# Designing a minibinder against the AbiEi antitoxin

The starting design is a 63-residue minibinder that rests two helices against AbiEi, a type IV antitoxin and transcriptional regulator from Gammaproteobacteria.

Target sequence: MKLTTLTDMLDLASKNETYAFSNKMLGSYFPAESKQNLKKTIERAITTGVLTRACRGVYLYPKGNVNNSYTLESIALALRSGGYSYISLETALSECSIISQMTISHLTVMTTGRSQTYATPHGVVELTHTSRTEKDIIENTYKQNQRPLRIAKPALALSDLKRVNRNLHMVDMAVFNDILKDTRNEKNIAL

Starting binder: DDDDDDDDEKMEKFFKRIQKLALRIMKENGYSDDPLSSKKGMEVFISLMDYFAKNQTKKDVKV

Predicted starting complex, target first:
Amino acid sequence: MKLTTLTDMLDLASKNETYAFSNKMLGSYFPAESKQNLKKTIERAITTGVLTRACRGVYLYPKGNVNNSYTLESIALALRSGGYSYISLETALSECSIISQMTISHLTVMTTGRSQTYATPHGVVELTHTSRTEKDIIENTYKQNQRPLRIAKPALALSDLKRVNRNLHMVDMAVFNDILKDTRNEKNIAL
Amino acid sequence: DDDDDDDDEKMEKFFKRIQKLALRIMKENGYSDDPLSSKKGMEVFISLMDYFAKNQTKKDVKV
């Protein structure tokens, strides 16, 4: 495939703030291309600097990544497309101050897909499998504008941390309880 | 490896579903001849992929 055919698609995708791609996703955009020809096109894109490798099977389009605040989340989404993945555990608990220690280059994600940890030039993506249903995930997570992943509500994030049974000593239960109290008051006002 | 095969199959089914939806939308809008080879067909496919891959719902934006 011509490299310009690939970059035209990448430019279109960047308008939707999509700049991380799996080889499976790239294959879906070009169904007439053989896997071998697509692989060679991706290799030329890496050699010329059009794409960079994030980890095995996932590539970044740097020209489309104007705001790189969510690069690890974009990689995580590309790694587990078609399932449900959400920020949970220490990352989610740190964002709402239930855990005071912040790990900027380590993203903790629950996924309906396979568990695995990926090292990338941008940091670590830690994926942990959940048997939670898609309904439970949707009801107990939320979206923020411009973030690739859903984010666990505080109760789900703590429940997930308890299931993996780690870092429980770092949890500030007073902060957690205050957040739950505020959430309950907001629901009562909306009635 | 067998674990990769399960995730690969789920991803391939998801992408195939999004392709079918994009083709249906293009046909309903009068693009019957190879609509995914057009710039507009590619834009529709990319927009659907972005929406569904990010697990968005209408309720995420309202309440």

Helix 1 runs past target R114, S81, K24 and S28. Helix 2 covers target M9, L12 and Y29, with polar contacts at N16 and T18. Every structure and binding verdict here comes from computation, not experiment.

Each round swaps binder residues in the template, the best design so far.

## Round 1: D7Q/Q19D

In helix 1, D7 forms a salt bridge with target R114, and Q19 hydrogen-bonds to the target S28 backbone. What do these swaps do?

Prediction: The variant binds more weakly. Q7 keeps a bond to the R114 backbone but cannot form the salt bridge, while the shorter D19 only grazes S28. Either loss could be responsible.

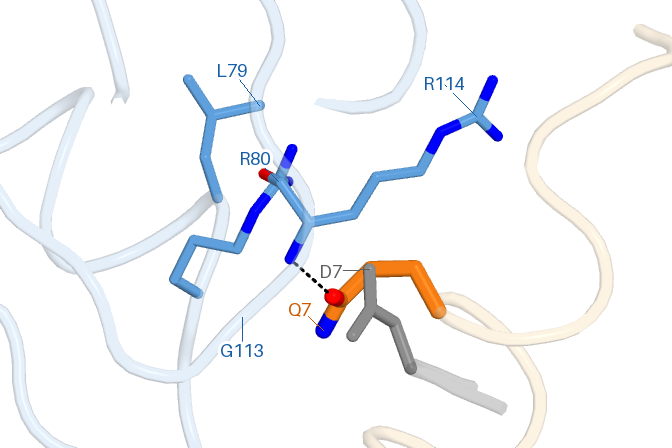
D7Q near target R80 and R114, with the old side chain gray, the new one orange and target residues blue. Only one of the repeated predictions is pictured each time, with dashes for its possible hydrogen bonds; a bond that most other predictions lack is treated as absent in the text.

## Round 2: M49L

M49, in helix 2, lies against target Y29. How does leucine compare?

Prediction: Affinity is far lower. L49 touches both Y29 and target M25, so the contacts do not explain the drop.

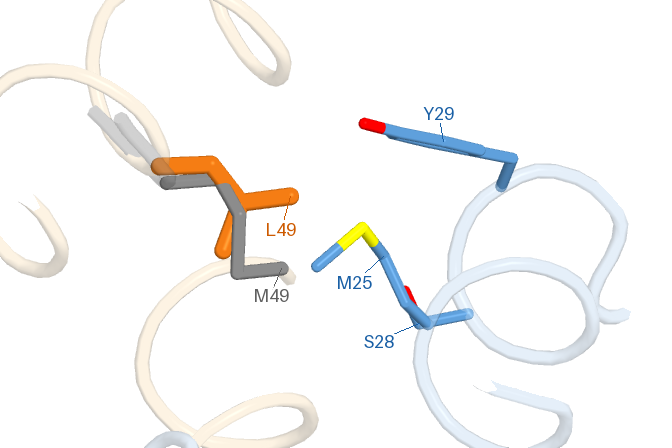
M49L with target M25, S28 and Y29.

## Round 3: A53I

A53, in helix 2, hardly reaches target L77. What does a larger side chain do?

Prediction: The design binds more tightly and becomes the template. I53 nestles against target M25 and L77, probably filling hydrophobic space that alanine leaves empty.

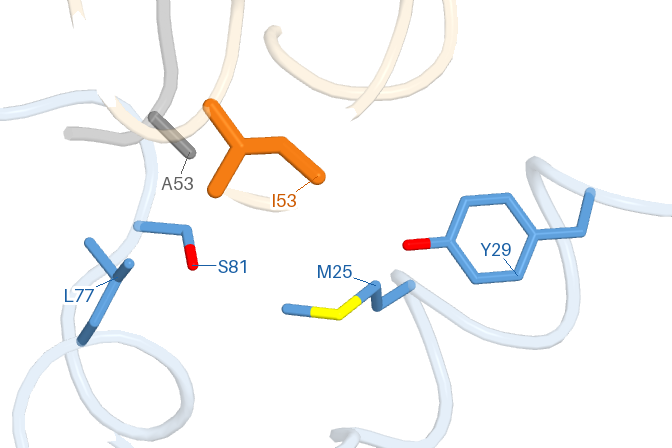
A53I among target M25, Y29, L77 and S81.

## Round 4: F15I/L23I/K54R

In helix 1, F15 contacts target K24, M25, S28 and S81, while L23 has no lasting partner. K54, in helix 2, bonds to the target N16 backbone. How does this set fare?

Prediction: It binds far worse. I15 loses M25 and S81, R54 loses the hydrogen bond, and I23 stays unengaged. Thinner packing at position 15 may contribute, but no swap is isolated.

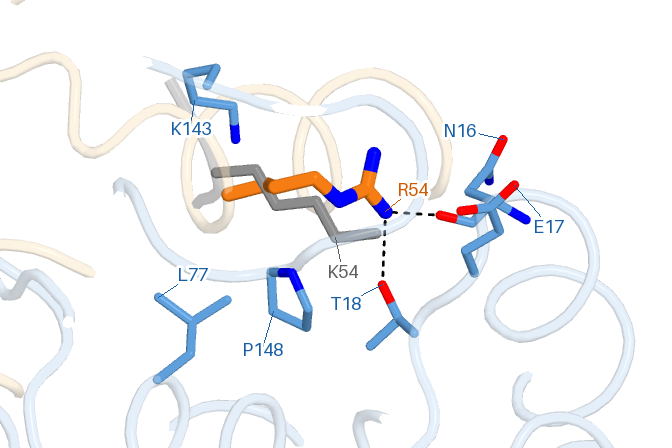
K54R near target N16, E17, T18 and L77.

## Round 5: D4E/E12V/N55R

In helix 1, D4 pairs with target R114, and E12 with target K35 while touching K24. N55, in helix 2, hydrogen-bonds to target K143. What follows from replacing them?

Prediction: Affinity is about the same, and the template stays. E4 and R55 disengage, and V12 keeps only the K24 contact. These polar links appear dispensable here.

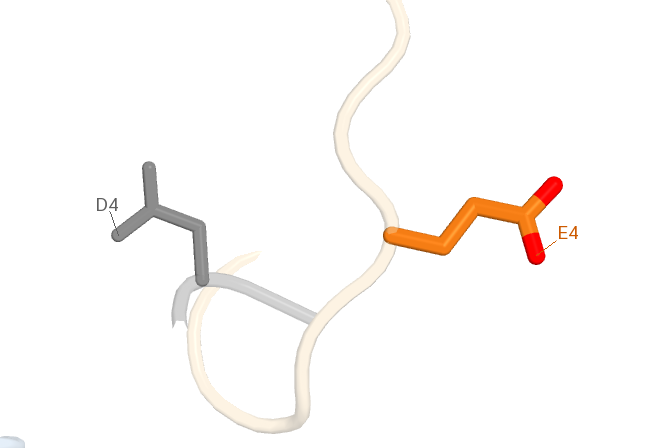
D4E, with the old binder laid onto the new pose and no target residue close enough to draw.

## Round 6: D3Y/F14N/Q56I

F14, in helix 1, covers target S81 and G82. In the loops, D3 brushes target R114 and Q56 leans on target Y84. What is the combined effect?

Prediction: Binding is much weaker. N14 only skims G82, and neither Y3 nor I56 finds a partner. Losing the broad aromatic surface or the Y84 contact could account for it.

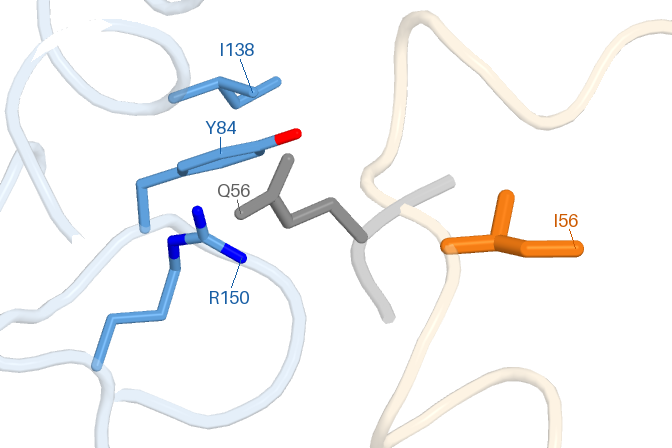
Q56I near target Y84, I138 and R150.

## Round 7: D5E/D7E/F45R

In helix 1, D5 grazes target R114, and D7 pairs with target R80 and R114. F45, in helix 2, meets target Y29. Which way does affinity move?

Prediction: It is far lower. E5 is unengaged, and E7 keeps the R80 salt bridge but loses that to R114. R45 bonds to the target S28 and Y29 backbones, yet placing a charge in this hydrophobic patch may cost more than those bonds return.

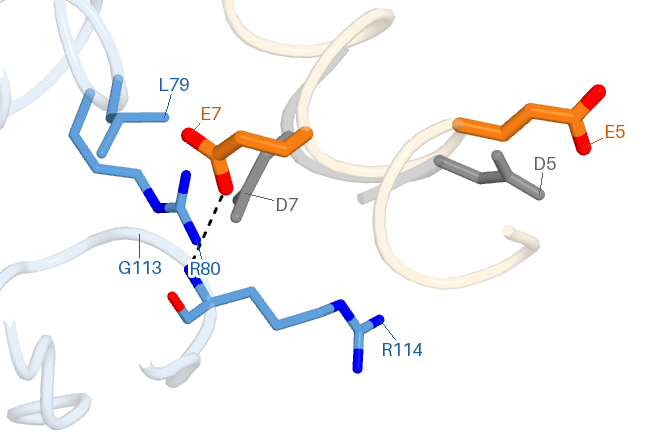
D7E and D5E near target R80 and R114.

## Round 8: M11F/M42L

M11, in helix 1, touches target L79 and S81, and M42, in helix 2, touches target L12. How do other hydrophobic residues perform?

Prediction: The pair is far inferior by the score. F11 meets target R80 and S81, and L42 retains L12. Binder D7 loses its bond to the target R114 backbone, so the rigid ring may be nudging helix 1.

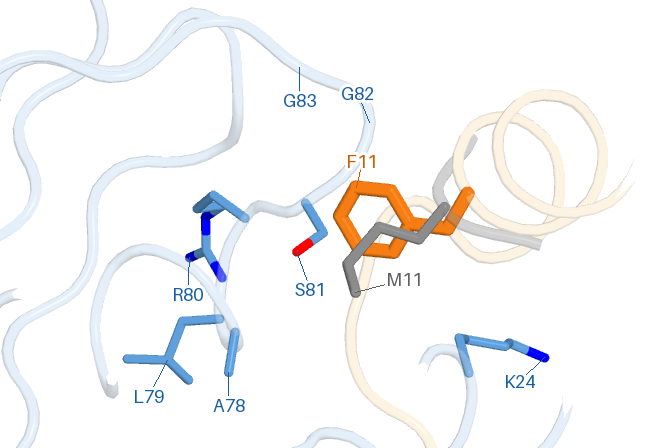
M11F beside target L79, R80 and S81.

## Round 9: D1E/F15L/Q56N

D1, at the binder's tip, brushes target R56. F15 spans target K24, M25, S28 and S81, and binder Q56 rests on target Y84. What do these conservative swaps bring?

Prediction: The variant binds better and is the new template. The backbone of E1 bonds to target R56, and L15 retains K24 and M25. Binder N56 keeps Y84, adds target G82 and hydrogen-bonds to the G83 backbone. Its shorter amide may suit that loop, though the credit cannot be divided.

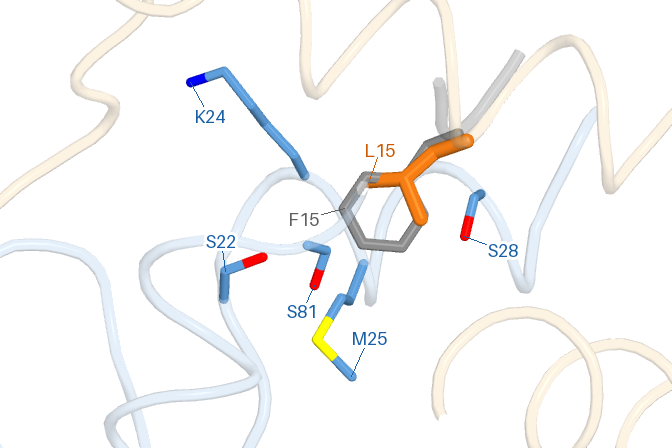
F15L with target K24, M25, S28 and S81.

## Round 10: D6Y/L15K

In helix 1, D6 has no regular partner, while L15 sits against target K24 and M25. How do tyrosine and lysine fare?

Prediction: Binding is far worse, and no reliable pose emerges. Lysine plausibly disrupts the hydrophobic contact and repels K24, but a role for Y6 cannot be excluded.

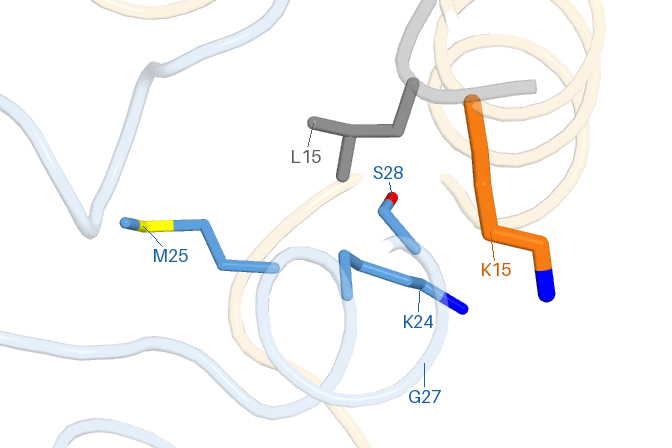
L15K near target K24, M25 and S28.

## Round 11: D4E/L15D/N56D

D4 now lacks a stable contact, L15 lies on target K24 and M25, and N56 engages target G82, G83 and Y84. What happens with acids at these positions?

Prediction: Affinity is much lower, despite new salt bridges from E4 to target R56 and from D56 to target R150. D15 loses M25, and D56 loses G82 and G83. With either charge faring badly, position 15 seems to need a nonpolar residue.

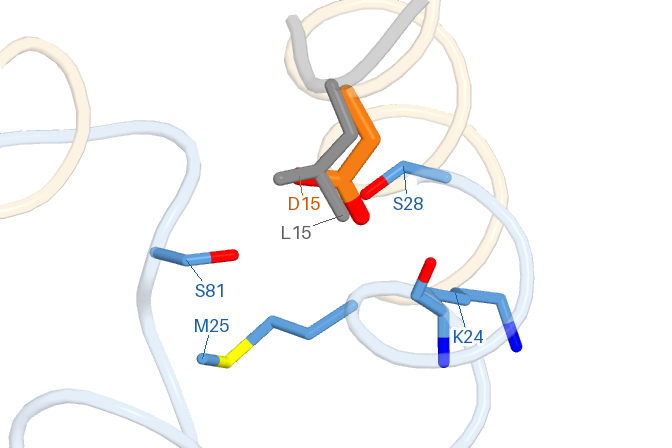
L15D near target K24, M25, S28 and S81.

## Round 12: E43D

E43, in helix 2, leans against target L12. Does its length matter?

Prediction: The shorter version binds more weakly. D43 still touches L12, while binder M42 loses target M9 and binder L15 loses target M25. Holding the charge closer to hydrophobic L12 may be unfavorable.

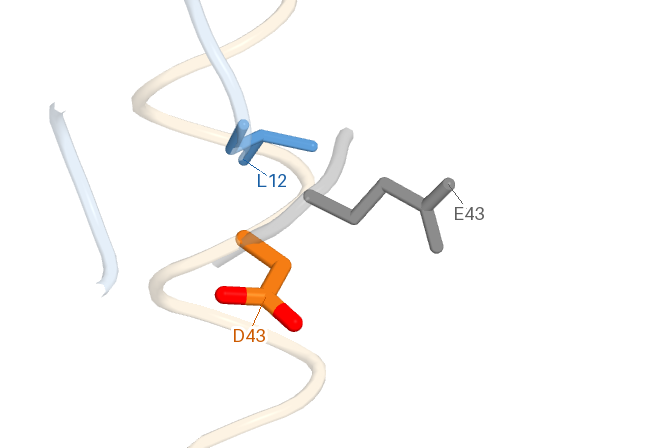
E43D beside target L12.

## Round 13: D6E/E43N/K54L

D6 is unengaged, E43 touches target L12, and K54 bonds to the target N16 and E17 backbones. How does this combination compare?

Prediction: Affinity is essentially unchanged, so the template stands. E6 remains free, N43 keeps L12, and L54 gives up the hydrogen bonds. Unless effects cancel, those bonds matter little, and a short residue at 43 is tolerable when neutral.

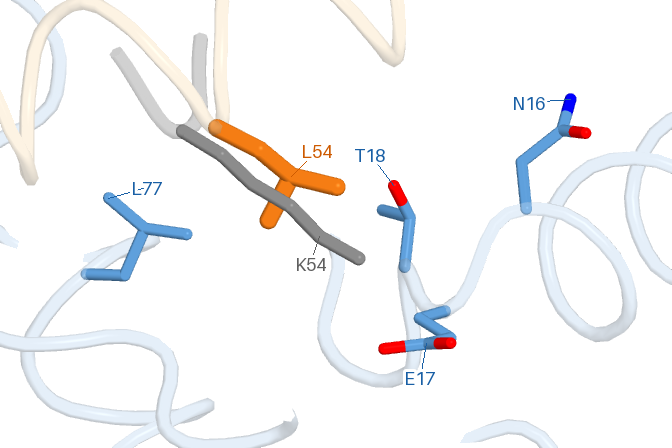
K54L near target N16, E17, T18 and L77.

## Round 14: M11E/L36Y

M11 now contacts target K24, R80 and S81. L36, in the loop between the helices, just reaches target F30. What do an acid and a ring do here?

Prediction: The design binds more tightly and takes over as the template. Y36 lies against target T5 and F30 and hydrogen-bonds to the Y29 backbone, plausibly anchoring the loop. E11 makes only glancing contacts, though its charge may suit nearby K24 and R80. Neither swap is tested alone.

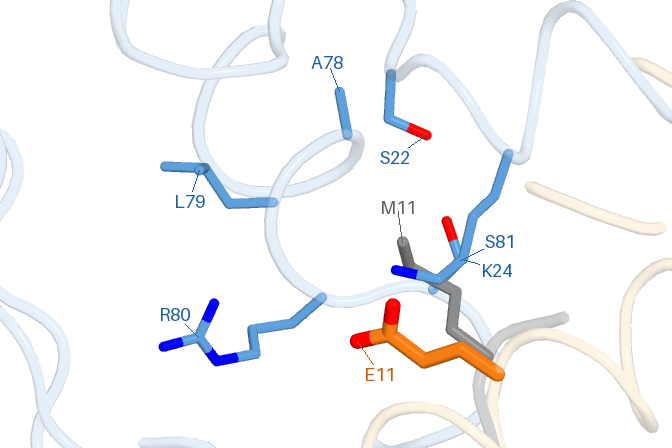
M11E near target K24, L79, R80 and S81.

## Round 15: M49Y

M49 now rests on target S28 and Y29. What does tyrosine do in its place?

Prediction: The variant binds far worse. Y49 meets target M25 instead, the pose shifts, and binder F14 loses target G82. The ring is probably too bulky for this spot.

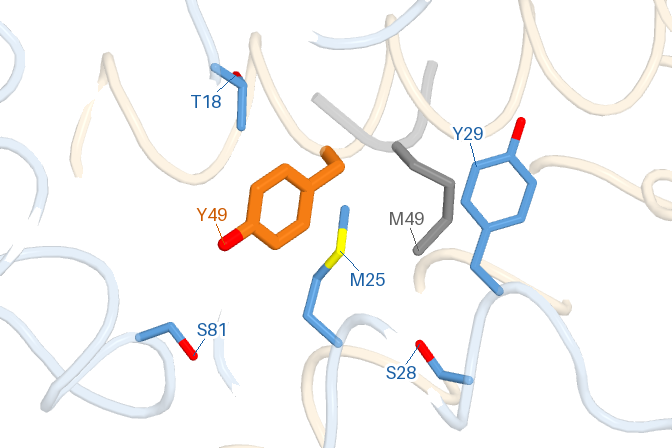
M49Y among target M25, S28 and Y29.

## Round 16: M49L

With M49 against target S28 and Y29, how does leucine fare in this later template?

Prediction: Affinity is about level, and methionine stays. L49 keeps Y29 but not S28. The same swap is costly in round 2, so its effect apparently depends on the intervening changes, though the contacts do not show which.

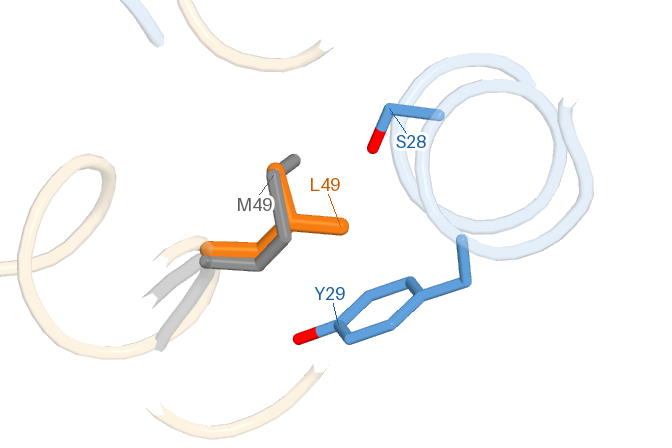
M49L beside target S28 and Y29.

## Round 17: S47K

S47, in helix 2, hydrogen-bonds to target N16. What does lysine change?

Prediction: Binding is much the same, and the template is kept. K47 only brushes N16, suggesting that the serine's bond contributes little.

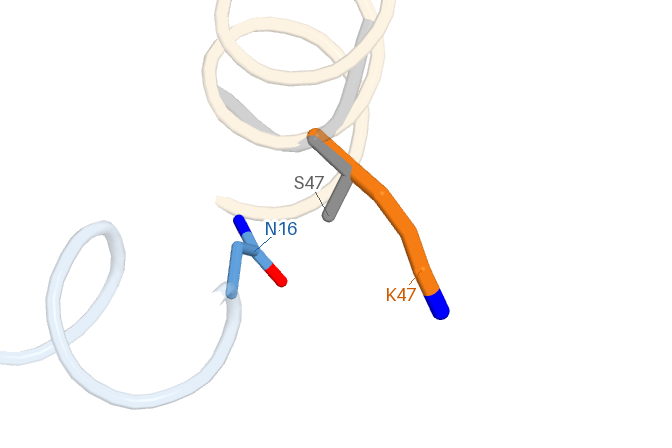
S47K beside target N16.

## The final design: D1E/M11E/F15L/L36Y/A53I/Q56N

The best design is the template from round 14, which includes the swaps from rounds 3 and 9. It is predicted to bind far more tightly than the start, with a confidently modelled interface.

Final binder: EDDDDDDDEKEEKFLKRIQKLALRIMKENGYSDDPYSSKKGMEVFISLMDYFIKNNTKKDVKV

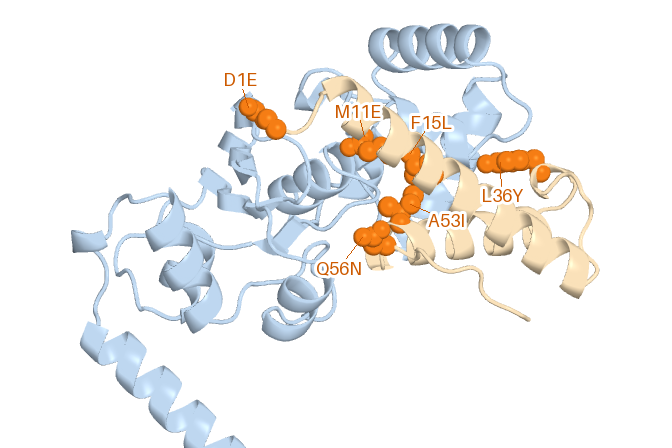
The final complex, with the target pale blue, the binder pale orange and side chains that differ from the start as orange spheres.

## What this target wants

The predictions favor a hydrophobic center. Binder M42, F45, I46, M49 and I53 cover target M9, L12, M25 and Y29, with isoleucine at 53 the only gain traced to a single swap. Position 49 suits methionine, tolerates leucine in one background, and rejects tyrosine. On helix 1, the favored design has F14 over target S81 and G82, and leucine at 15 against K24 and M25.

Around that center, the predictions favor tyrosine at 36 beside target F30, asparagine at 56 along target G82 to Y84, and an acidic helix 1 facing target R114 and K24. D7 and Q19 are worth keeping for their bonds to the target backbone. Evidence for all of these comes from combined swaps. The polar contacts at binder positions 4, 12, 47, 54 and 55 look more negotiable.

The predictions disfavor aspartate at 43 and designs with a charge at 15 or 45, a small polar residue at 14, or phenylalanine at 11. New salt bridges and hydrogen bonds do not rescue the variants that give up central hydrophobic packing.